# Reading a Nanobody Interface, One Replacement at a Time

The target is a DUF3253 domain-containing protein from Camelimonas, possibly one domain of a longer chain. The binder is a nanobody. Both are numbered sequentially along the chains shown, so the nanobody positions do not follow an antibody scheme.

Target: MQRRRGVGVHLGLEEAARALLRAAGEGELVDPAVIARAVGGEKPEGWGPLMQPLRLALVKLAHDGSVIIYRKGTPADPDTFRGLYKVGRGPNFDVWEI

Starting nanobody: QVQLQESGGGTVQPGGSLKLSCSAAPETFIFIDAVGWFRQAPGQEREFVAGITLGNGRTYYADSVKGRFTISRDNAMNAVYLQMNSVKAEDTAVYYCAAFVGNRGRIRPENADYWGQGTQVTVSS

Predicted starting complex, target first:
């Protein structure tokens, strides 16, 4: 985890995904383009290039159980899914200990 | 620069109540995954008091405060609160809030990403 360095905190794609899933609420699915726009802005030249790195970040989160990738409303295999998808909270989304 | 702001500290009589607040700017708060309250009395190590996850709202309490203190969140106000009831002299300390970022971890001082400046709570008769 990278320590914050002051003004203008720039959080990565994983952090944005978690924040938007948190805002959407338990059981809700989020469109990856919404996550990309939250990081890259509303203009396509800002968010469009983020779609592939975001997909990789979401697959990583799916492998640790933090998120679930959904195709047509059904959980999909993060290693083989193709086409349009959404992301939801996984069983390990909020795992903290003392 | 301080990223978290504590408020609500002060002097309270034994058996009384006090409510502490921990807040952050909206652009910081939306990325926080968990918040912990810690306290430090003179000559003591900083100790865990209570914690809450901001996703599912799961709460944790030190045995010494369980049943007396309640941690809560108000995501709309970008804040976490510690309601301290039935306070005792042993609750006298500087109270710190700390924020944790990531999908998992331990709510411990060495893992905190942001700290508040602390607020003094004094329980005196």

Structures and binding outcomes alike are computed from models; nothing here has been measured.

## The site

The nanobody sits on two neighboring surfaces of the target. One is helical and includes E15, R18, A19 and R22. The other is the stretch from G90 to I98, near the end of the chain, with W96 at its center.

In the starting model, CDR1 of the binder faces the helices: F31 packs against L11, E15 and A19, while D33 forms salt bridges with R18 and R22. CDR2 reaches D94, W96 and I98 through T53, N56 and Y60. CDR3 runs beside E97, where G105 and I107 make backbone-to-backbone hydrogen bonds.

Each design below alters the template, the best design so far. A replacement joins the template only if the design is predicted to bind better.

## CDR2 beside R22 and D94

Consider L to W at position 54 in CDR2. Does it raise, lower, or preserve binding to the target?

Prediction: it lowers binding, and the template is unchanged. The binder's L54 only grazes the target's R22. With W54 the model offers no reliable placement, so the new contacts cannot be read. Tryptophan is much larger than leucine, and a poor fit is a reasonable inference.

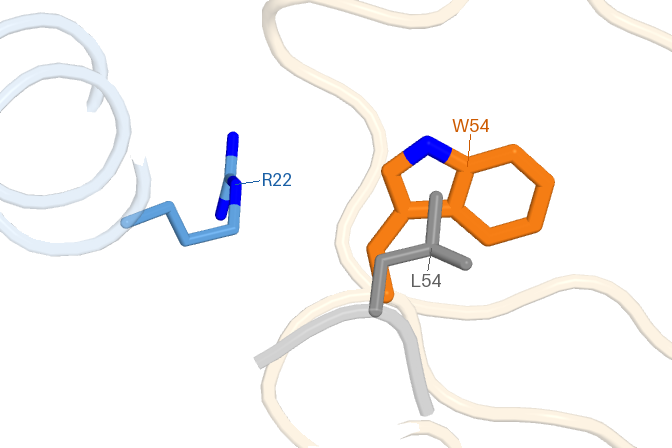
L to W at position 54, near target residue R22; the old side chain is gray, the new one orange and the target's residues blue. Each close-up shows one of several predicted models, with close polar atoms joined by dashes; the text goes by what most predictions agree on, which may be fewer bonds.

Does G to P at position 55 strengthen the binding of the binder to the target?

Prediction: no, binding gets weaker, and G55 stays. This CDR2 glycine lies lightly against the target's R22, R89, F93 and D94. The model does not settle on a position for P55. Proline restricts the backbone where glycine leaves it free, which may keep the loop from taking its earlier shape.

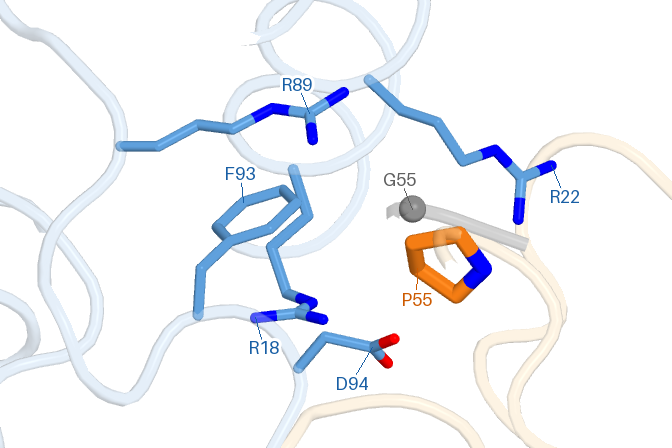
G to P at position 55, with target residues R18, R22, R89, F93 and D94.

## CDR2 and CDR3 around W96

Does the combination of Y to E at position 60, R to Q at position 104 and I to A at position 107 impair binding of this binder to the target?

Prediction: yes, binding is impaired, and none of the three is kept. In the template, the side chain of Y60 hydrogen-bonds to the backbone of W96 and packs on I98. R104 hydrogen-bonds to the backbone of D64, and I107 packs on W96. The altered design has no dependable pose. Lost side-chain bulk at 60 and 107 may contribute, but the three effects cannot be separated.

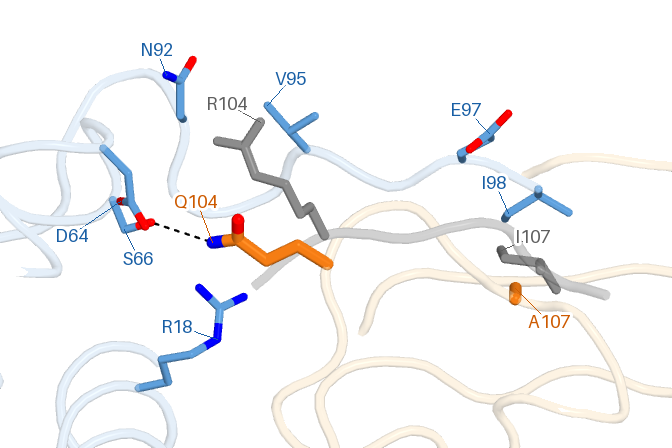
R to Q at position 104 and I to A at position 107, with target residues R18, D64, S66, N92, V95, E97 and I98.

Consider F to L at position 31, T to S at position 53 and Y to F at position 60, made together. Do they raise, lower, or preserve binding to the target?

Prediction: they preserve it, roughly, so the template stands. L31 keeps its packing on the target's L11 but loses E15 and A19. S53 keeps the hydrogen bond to D94 but not the packing on D94 and W96. F60 loses the hydrogen bond to W96's backbone, yet packs on both W96 and I98. All three are conservative changes, which may be why the total hardly moves; opposing effects could also be hidden in it.

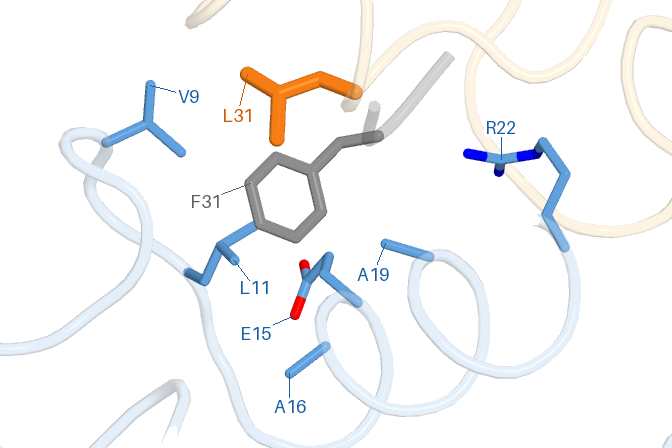
F to L at position 31, with target residues V9, L11, E15, A16, A19 and R22.

Does replacing V with M at position 101 and N with H at position 103 strengthen the binding of the binder to the target?

Prediction: yes, it strengthens binding, and both replacements enter the template. N103 had hydrogen bonds to the target's D64 and S66. H103 keeps the one to D64, packs on R18, D64 and S66, and adds a backbone-to-backbone hydrogen bond with V95. M101, like V101, has only slight contact. Histidine's larger ring probably covers more of the target, though the pair was not split.

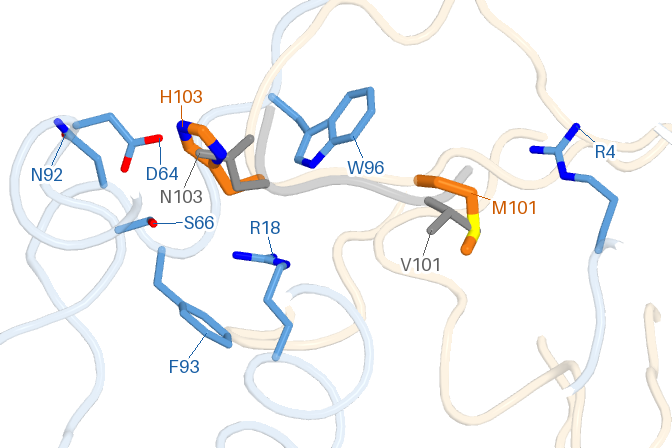
N to H at position 103 and V to M at position 101, with target residues R4, R18, D64, S66, N92, F93 and W96.

## CDR1 and CDR2 over the helices and D94

Do T to K at position 28, I to V at position 32 and L to N at position 54 together impair binding of this binder to the target?

Prediction: yes, binding is impaired, by a large margin, and the template keeps T28, I32 and L54. None of these residues had strong contacts: T28 had no steady one, I32 brushed R22, and L54 brushed R22 and D94. The new pose is too uncertain to interpret. N54 exchanges a greasy side chain for a polar one, a possible cause, but the contacts do not explain so large a drop.

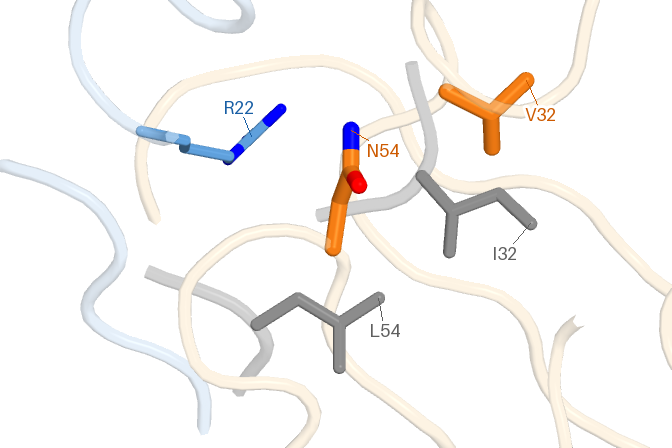
L to N at position 54 and I to V at position 32, near target residue R22.

Consider T to K at position 53. Does it raise, lower, or preserve binding to the target?

Prediction: it lowers binding sharply, and T53 remains. In the template this CDR2 threonine packs on the target's D94 and W96. No trustworthy arrangement emerges for K53. Lysine's positive charge should suit D94, so its greater length is the likelier problem.

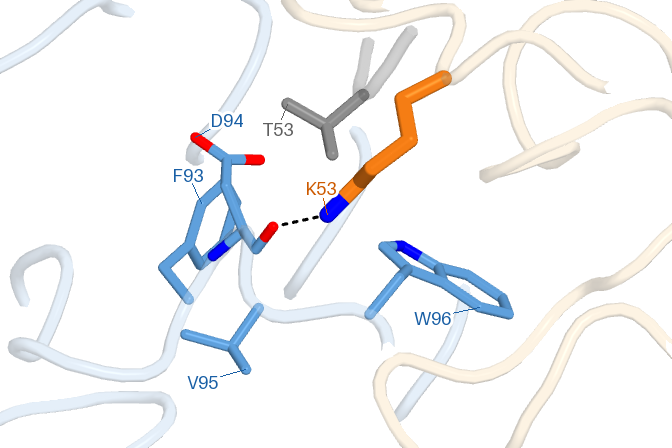
T to K at position 53, with target residues F93, D94, V95 and W96.

## CDR2 and CDR3 along the stretch from G90 to I98

Does the trio of N to Y at position 56, R to Y at position 106 and I to F at position 107 strengthen the binding of the binder to the target?

Prediction: yes, it strengthens binding greatly, and all three join the template. Y56 gives up N56's hydrogen bond to R89 but packs on E26, R89, F93 and D94, keeping its backbone hydrogen bond to D94. Y106 loses R106's salt bridge with E97 while still packing there. F107 retains both the packing on W96 and the backbone pairing with E97. Added aromatic surface may outweigh the lost polar contacts, but no single replacement can be credited.

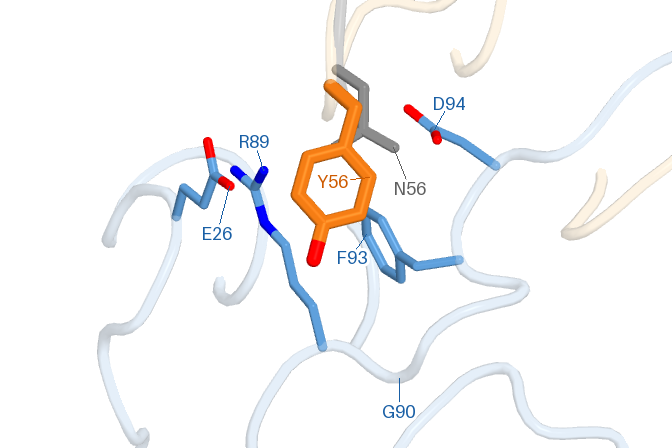
N to Y at position 56, with target residues E26, R89, G90, F93 and D94.

Do L to Y at position 54 and Y to R at position 60 impair binding of this binder to the target?

Prediction: yes, binding is impaired, and the template keeps L54 and Y60. Y54 touches R22 and D94 as lightly as L54 did. R60 keeps the hydrogen bond to W96's backbone and gains a salt bridge with E97, but stops packing on W96. The unchanged F31 also loses A19. The new charge pair evidently does not compensate in the model; the lost aromatic ring at 60 may be part of the reason.

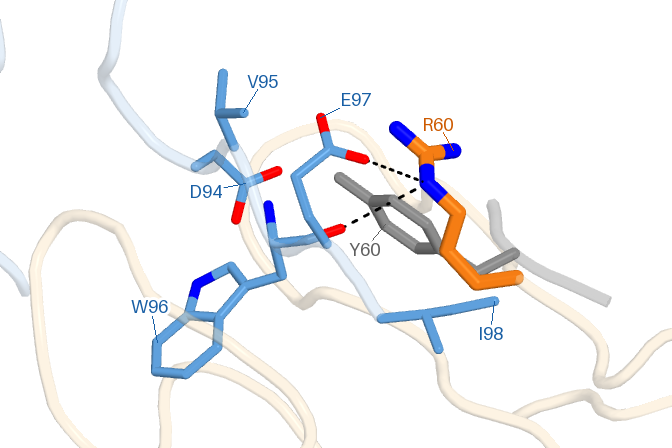
Y to R at position 60, with target residues D94, V95, W96, E97 and I98.

Consider G to F at position 105 with R to M at position 108. Do they raise, lower, or preserve binding to the target?

Prediction: they lower it by a wide margin, and G105 and R108 stay. G105 pairs backbone to backbone with the target's E97, while R108 scarcely meets I98. The changed CDR3 cannot be placed with confidence. F105 would put a greasy side chain near acidic E97, an unfavorable match that may contribute.

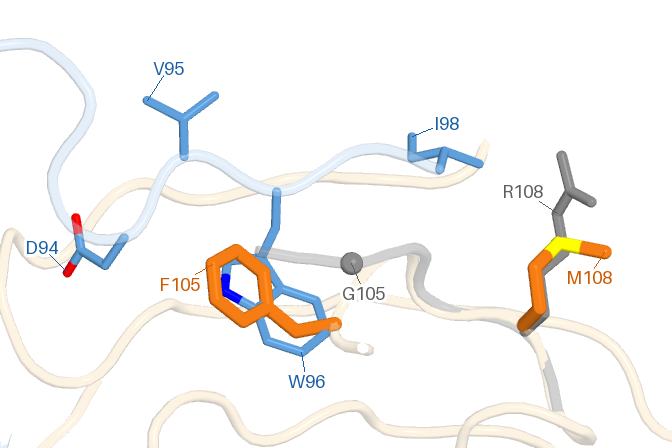
G to F at position 105 and R to M at position 108, laid onto the earlier design's pose, with target residues D94, V95, W96 and I98.

Does L to F at position 54 with R to N at position 108 strengthen the binding of the binder to the target?

Prediction: no, binding gets weaker, and neither replacement is kept. F54 makes the same faint contacts with R22 and D94 as L54, and N108 has no steady contact. The clearer change is at the binder's unaltered R58, which loses its salt bridge with D94 and its hydrogen bonds to the backbone of P91 and F93. Those losses fit the weaker prediction, but which replacement causes them is unclear.

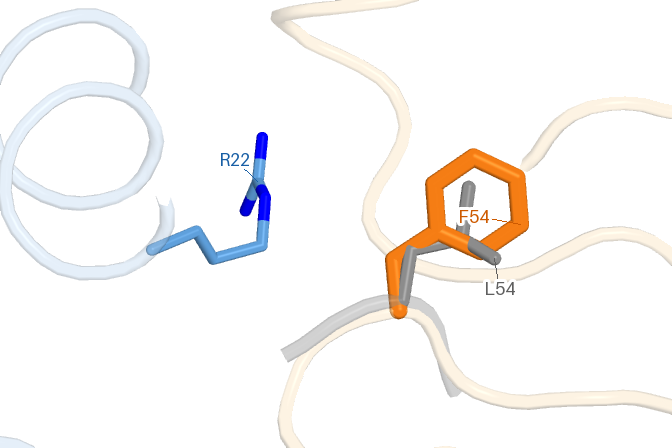
L to F at position 54, near target residue R22.

## CDR1 against the helices

Do D to Y at position 33, A to F at position 34 and Y to R at position 106 together impair binding of this binder to the target?

Prediction: yes, binding is severely impaired, and the template is kept. D33 forms salt bridges with the target's R18 and R22, A34 packs on W96, and Y106 packs on E97. The new design yields no settled pose. Tyrosine cannot replace aspartate's negative charge opposite two arginines, a plausible contributor among three changes.

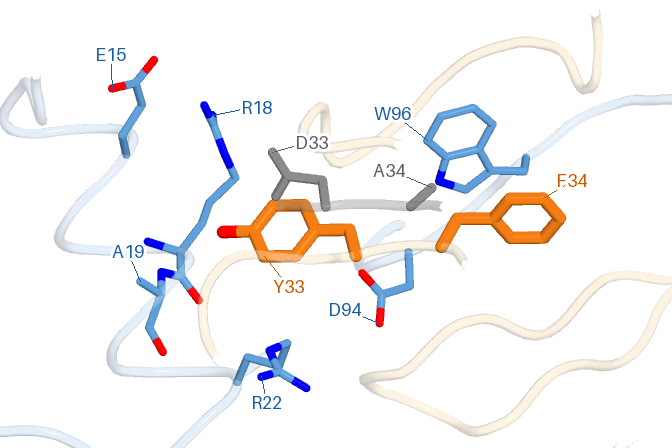
D to Y at position 33 and A to F at position 34, with target residues E15, R18, A19, R22, D94 and W96.

Consider F to W at position 31. Does it raise, lower, or preserve binding to the target?

Prediction: it raises binding, and W31 enters the template. F31 packed on L11 and A19; W31 gives up L11, keeps A19 and adds E15 and A16. Nearby, G55 gains a backbone hydrogen bond to R89. Since this is the only replacement, the predicted gain belongs to it, probably through tryptophan's larger aromatic surface.

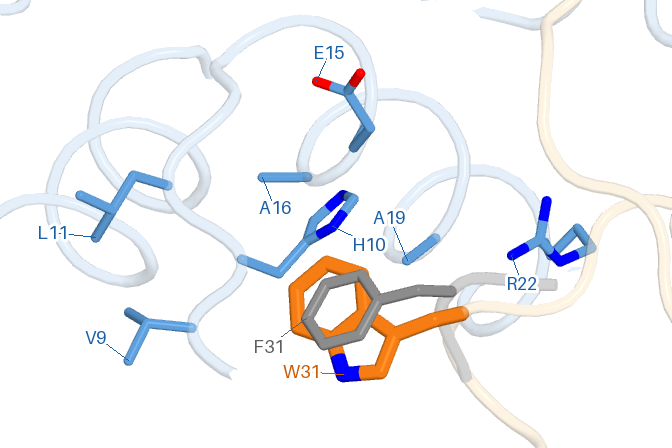
F to W at position 31, with target residues V9, H10, L11, E15, A16, A19 and R22.

## All three loops around F93, W96 and E97

Does combining Y to G at position 56, Y to P at position 106 and F to I at position 107 strengthen the binding of the binder to the target?

Prediction: no, binding gets much weaker, and all three are dropped. G56 keeps the backbone hydrogen bond to D94 but loses the packing on E26, R89 and F93. P106 and I107 keep their earlier contacts and each add I98. The loss of aromatic side chains may outweigh those additions, though the trio leaves the blame shared.

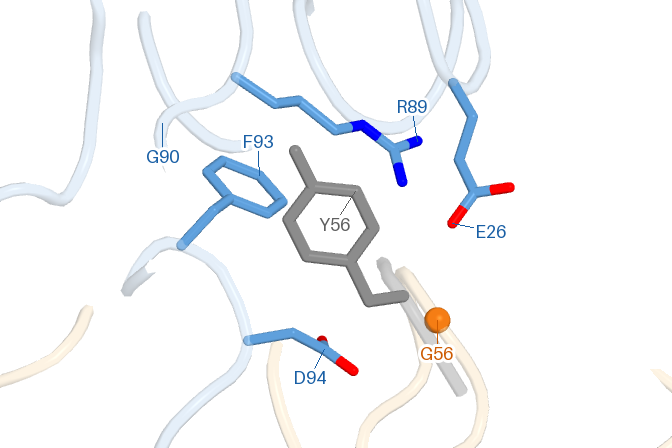
Y to G at position 56, with target residues E26, R89, G90, F93 and D94.

Do I to W at position 32, Y to F at position 60 and R to I at position 104 impair binding of this binder to the target?

Prediction: yes, binding is impaired, and heavily, so the template is unchanged. W32 keeps the backbone hydrogen bond to R22. F60 still packs on W96 and I98 but loses the hydrogen bond to W96's backbone. I104 touches less of the target than R104 did. Removing arginine's positive charge near D64 may hurt, but the cause is not isolated.

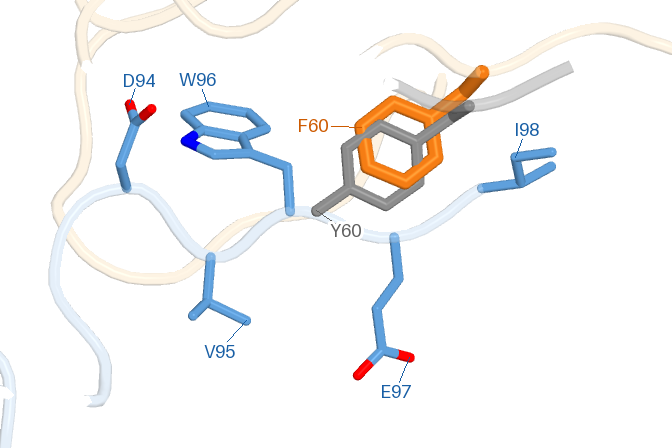
Y to F at position 60, with target residues D94, V95, W96, E97 and I98.

Consider Y to G at position 56 with F to I at position 107, leaving Y106 in place. Do they raise, lower, or preserve binding to the target?

Prediction: they lower it greatly, and Y56 and F107 stay. G56 again loses its packing on E26, R89 and F93, while I107 again adds I98. G55 loses its backbone hydrogen bonds to R89 and D94. Proline at 106 is therefore not needed for a large predicted drop. Lost aromatic surface remains a likely reason, with positions 56 and 107 still unseparated.

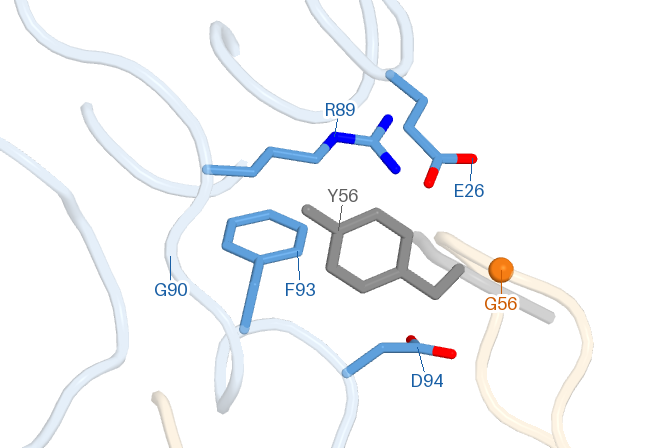
Y to G at position 56 with Y106 retained, showing target residues E26, R89, G90, F93 and D94.

Does A to I at position 34 strengthen the binding of the binder to the target?

Prediction: no, binding gets weaker, and A34 stays. I34 still packs on the target's W96, so its own contact is not the problem. Around it, T53 loses W96, H103 loses R18, and R58 loses a hydrogen bond to F93's backbone. The bulkier side chain may crowd its neighbors out of position.

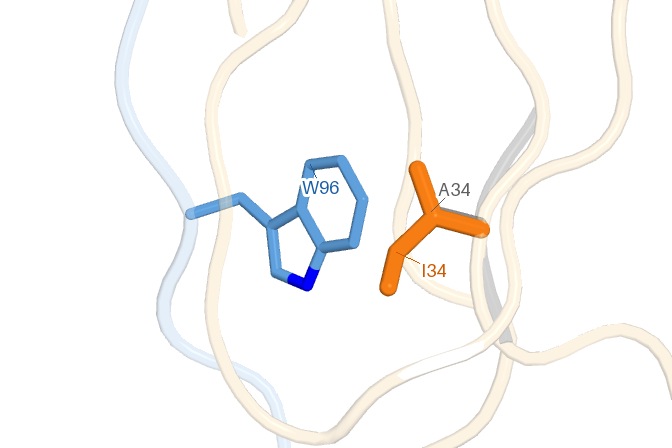
A to I at position 34, with target residue W96.

Do Y to A at position 56, G to R at position 102 and G to R at position 105 impair binding of this binder to the target?

Prediction: no; binding is left about the same, and the template is not replaced. A56 loses the packing on E26, R89 and F93 but keeps its backbone hydrogen bond to D94. R102 packs on E15 and hydrogen-bonds to H10's backbone. R105 keeps the backbone pairing with E97 and adds a salt bridge. The new arginine contacts may offset the missing ring.

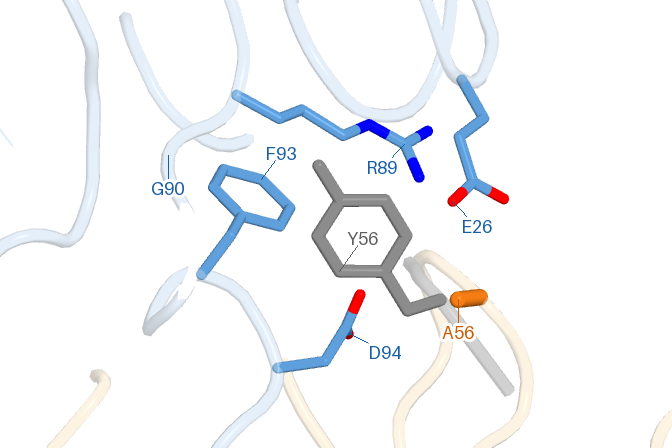
Y to A at position 56, with target residues E26, R89, G90, F93 and D94.

## The assembled interface

The best design overall is the template carrying W31, Y56, M101, H103, Y106 and F107. It is predicted to bind far better than the starting nanobody.

Best design: QVQLQESGGGTVQPGGSLKLSCSAAPETFIWIDAVGWFRQAPGQEREFVAGITLGYGRTYYADSVKGRFTISRDNAMNAVYLQMNSVKAEDTAVYYCAAFMGHRGYFRPENADYWGQGTQVTVSS

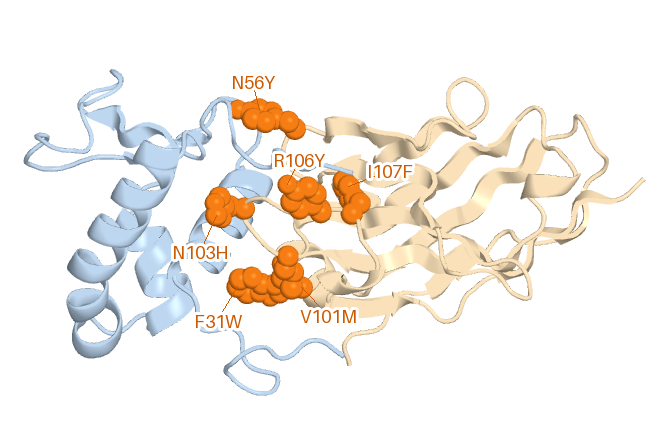
The whole complex, with the target pale blue, the binder pale orange, and the side chains that differ from the start shown as orange spheres.

## What this target wants from a binder

The predictions favor a broad aromatic side chain at binder position 31, against the target's E15, A16 and A19. Tryptophan there has the clearest support, having been tested alone. Next to it, position 33 appears to need a negative charge for R18 and R22, although its loss was tried only alongside other changes. Position 34 should stay small: isoleucine alone weakens predicted binding.

In CDR2, a small polar residue suits position 53 beside D94 and W96, and lysine is best avoided. Position 54 favors leucine, with tryptophan the only alternative tested alone, and position 55 favors glycine over proline. Tyrosine is the safest choice at 60, where it both packs and hydrogen-bonds, but phenylalanine's effect remains unsettled.

Tyrosine at 56 and phenylalanine at 107 belong to the most favorable group, next to F93 and W96. Reversing them toward glycine and isoleucine is predicted to be costly, yet alanine at 56 is tolerated when arginines are added at 102 and 105. The ring at 56 is therefore helpful at most, not proven essential.

Along E97, the predictions favor keeping the backbone pairing of 105 and 107. Arginine at 105 looks tolerable in company; phenylalanine there belongs to a design that falls sharply. Histidine at 103 and arginine at 104 suit the area around D64, with the same caution about grouped changes. Overall, the modelled site favors aromatic surface near W96 and the helix, charges matched to its arginines and acids, and little added bulk where the loops sit close.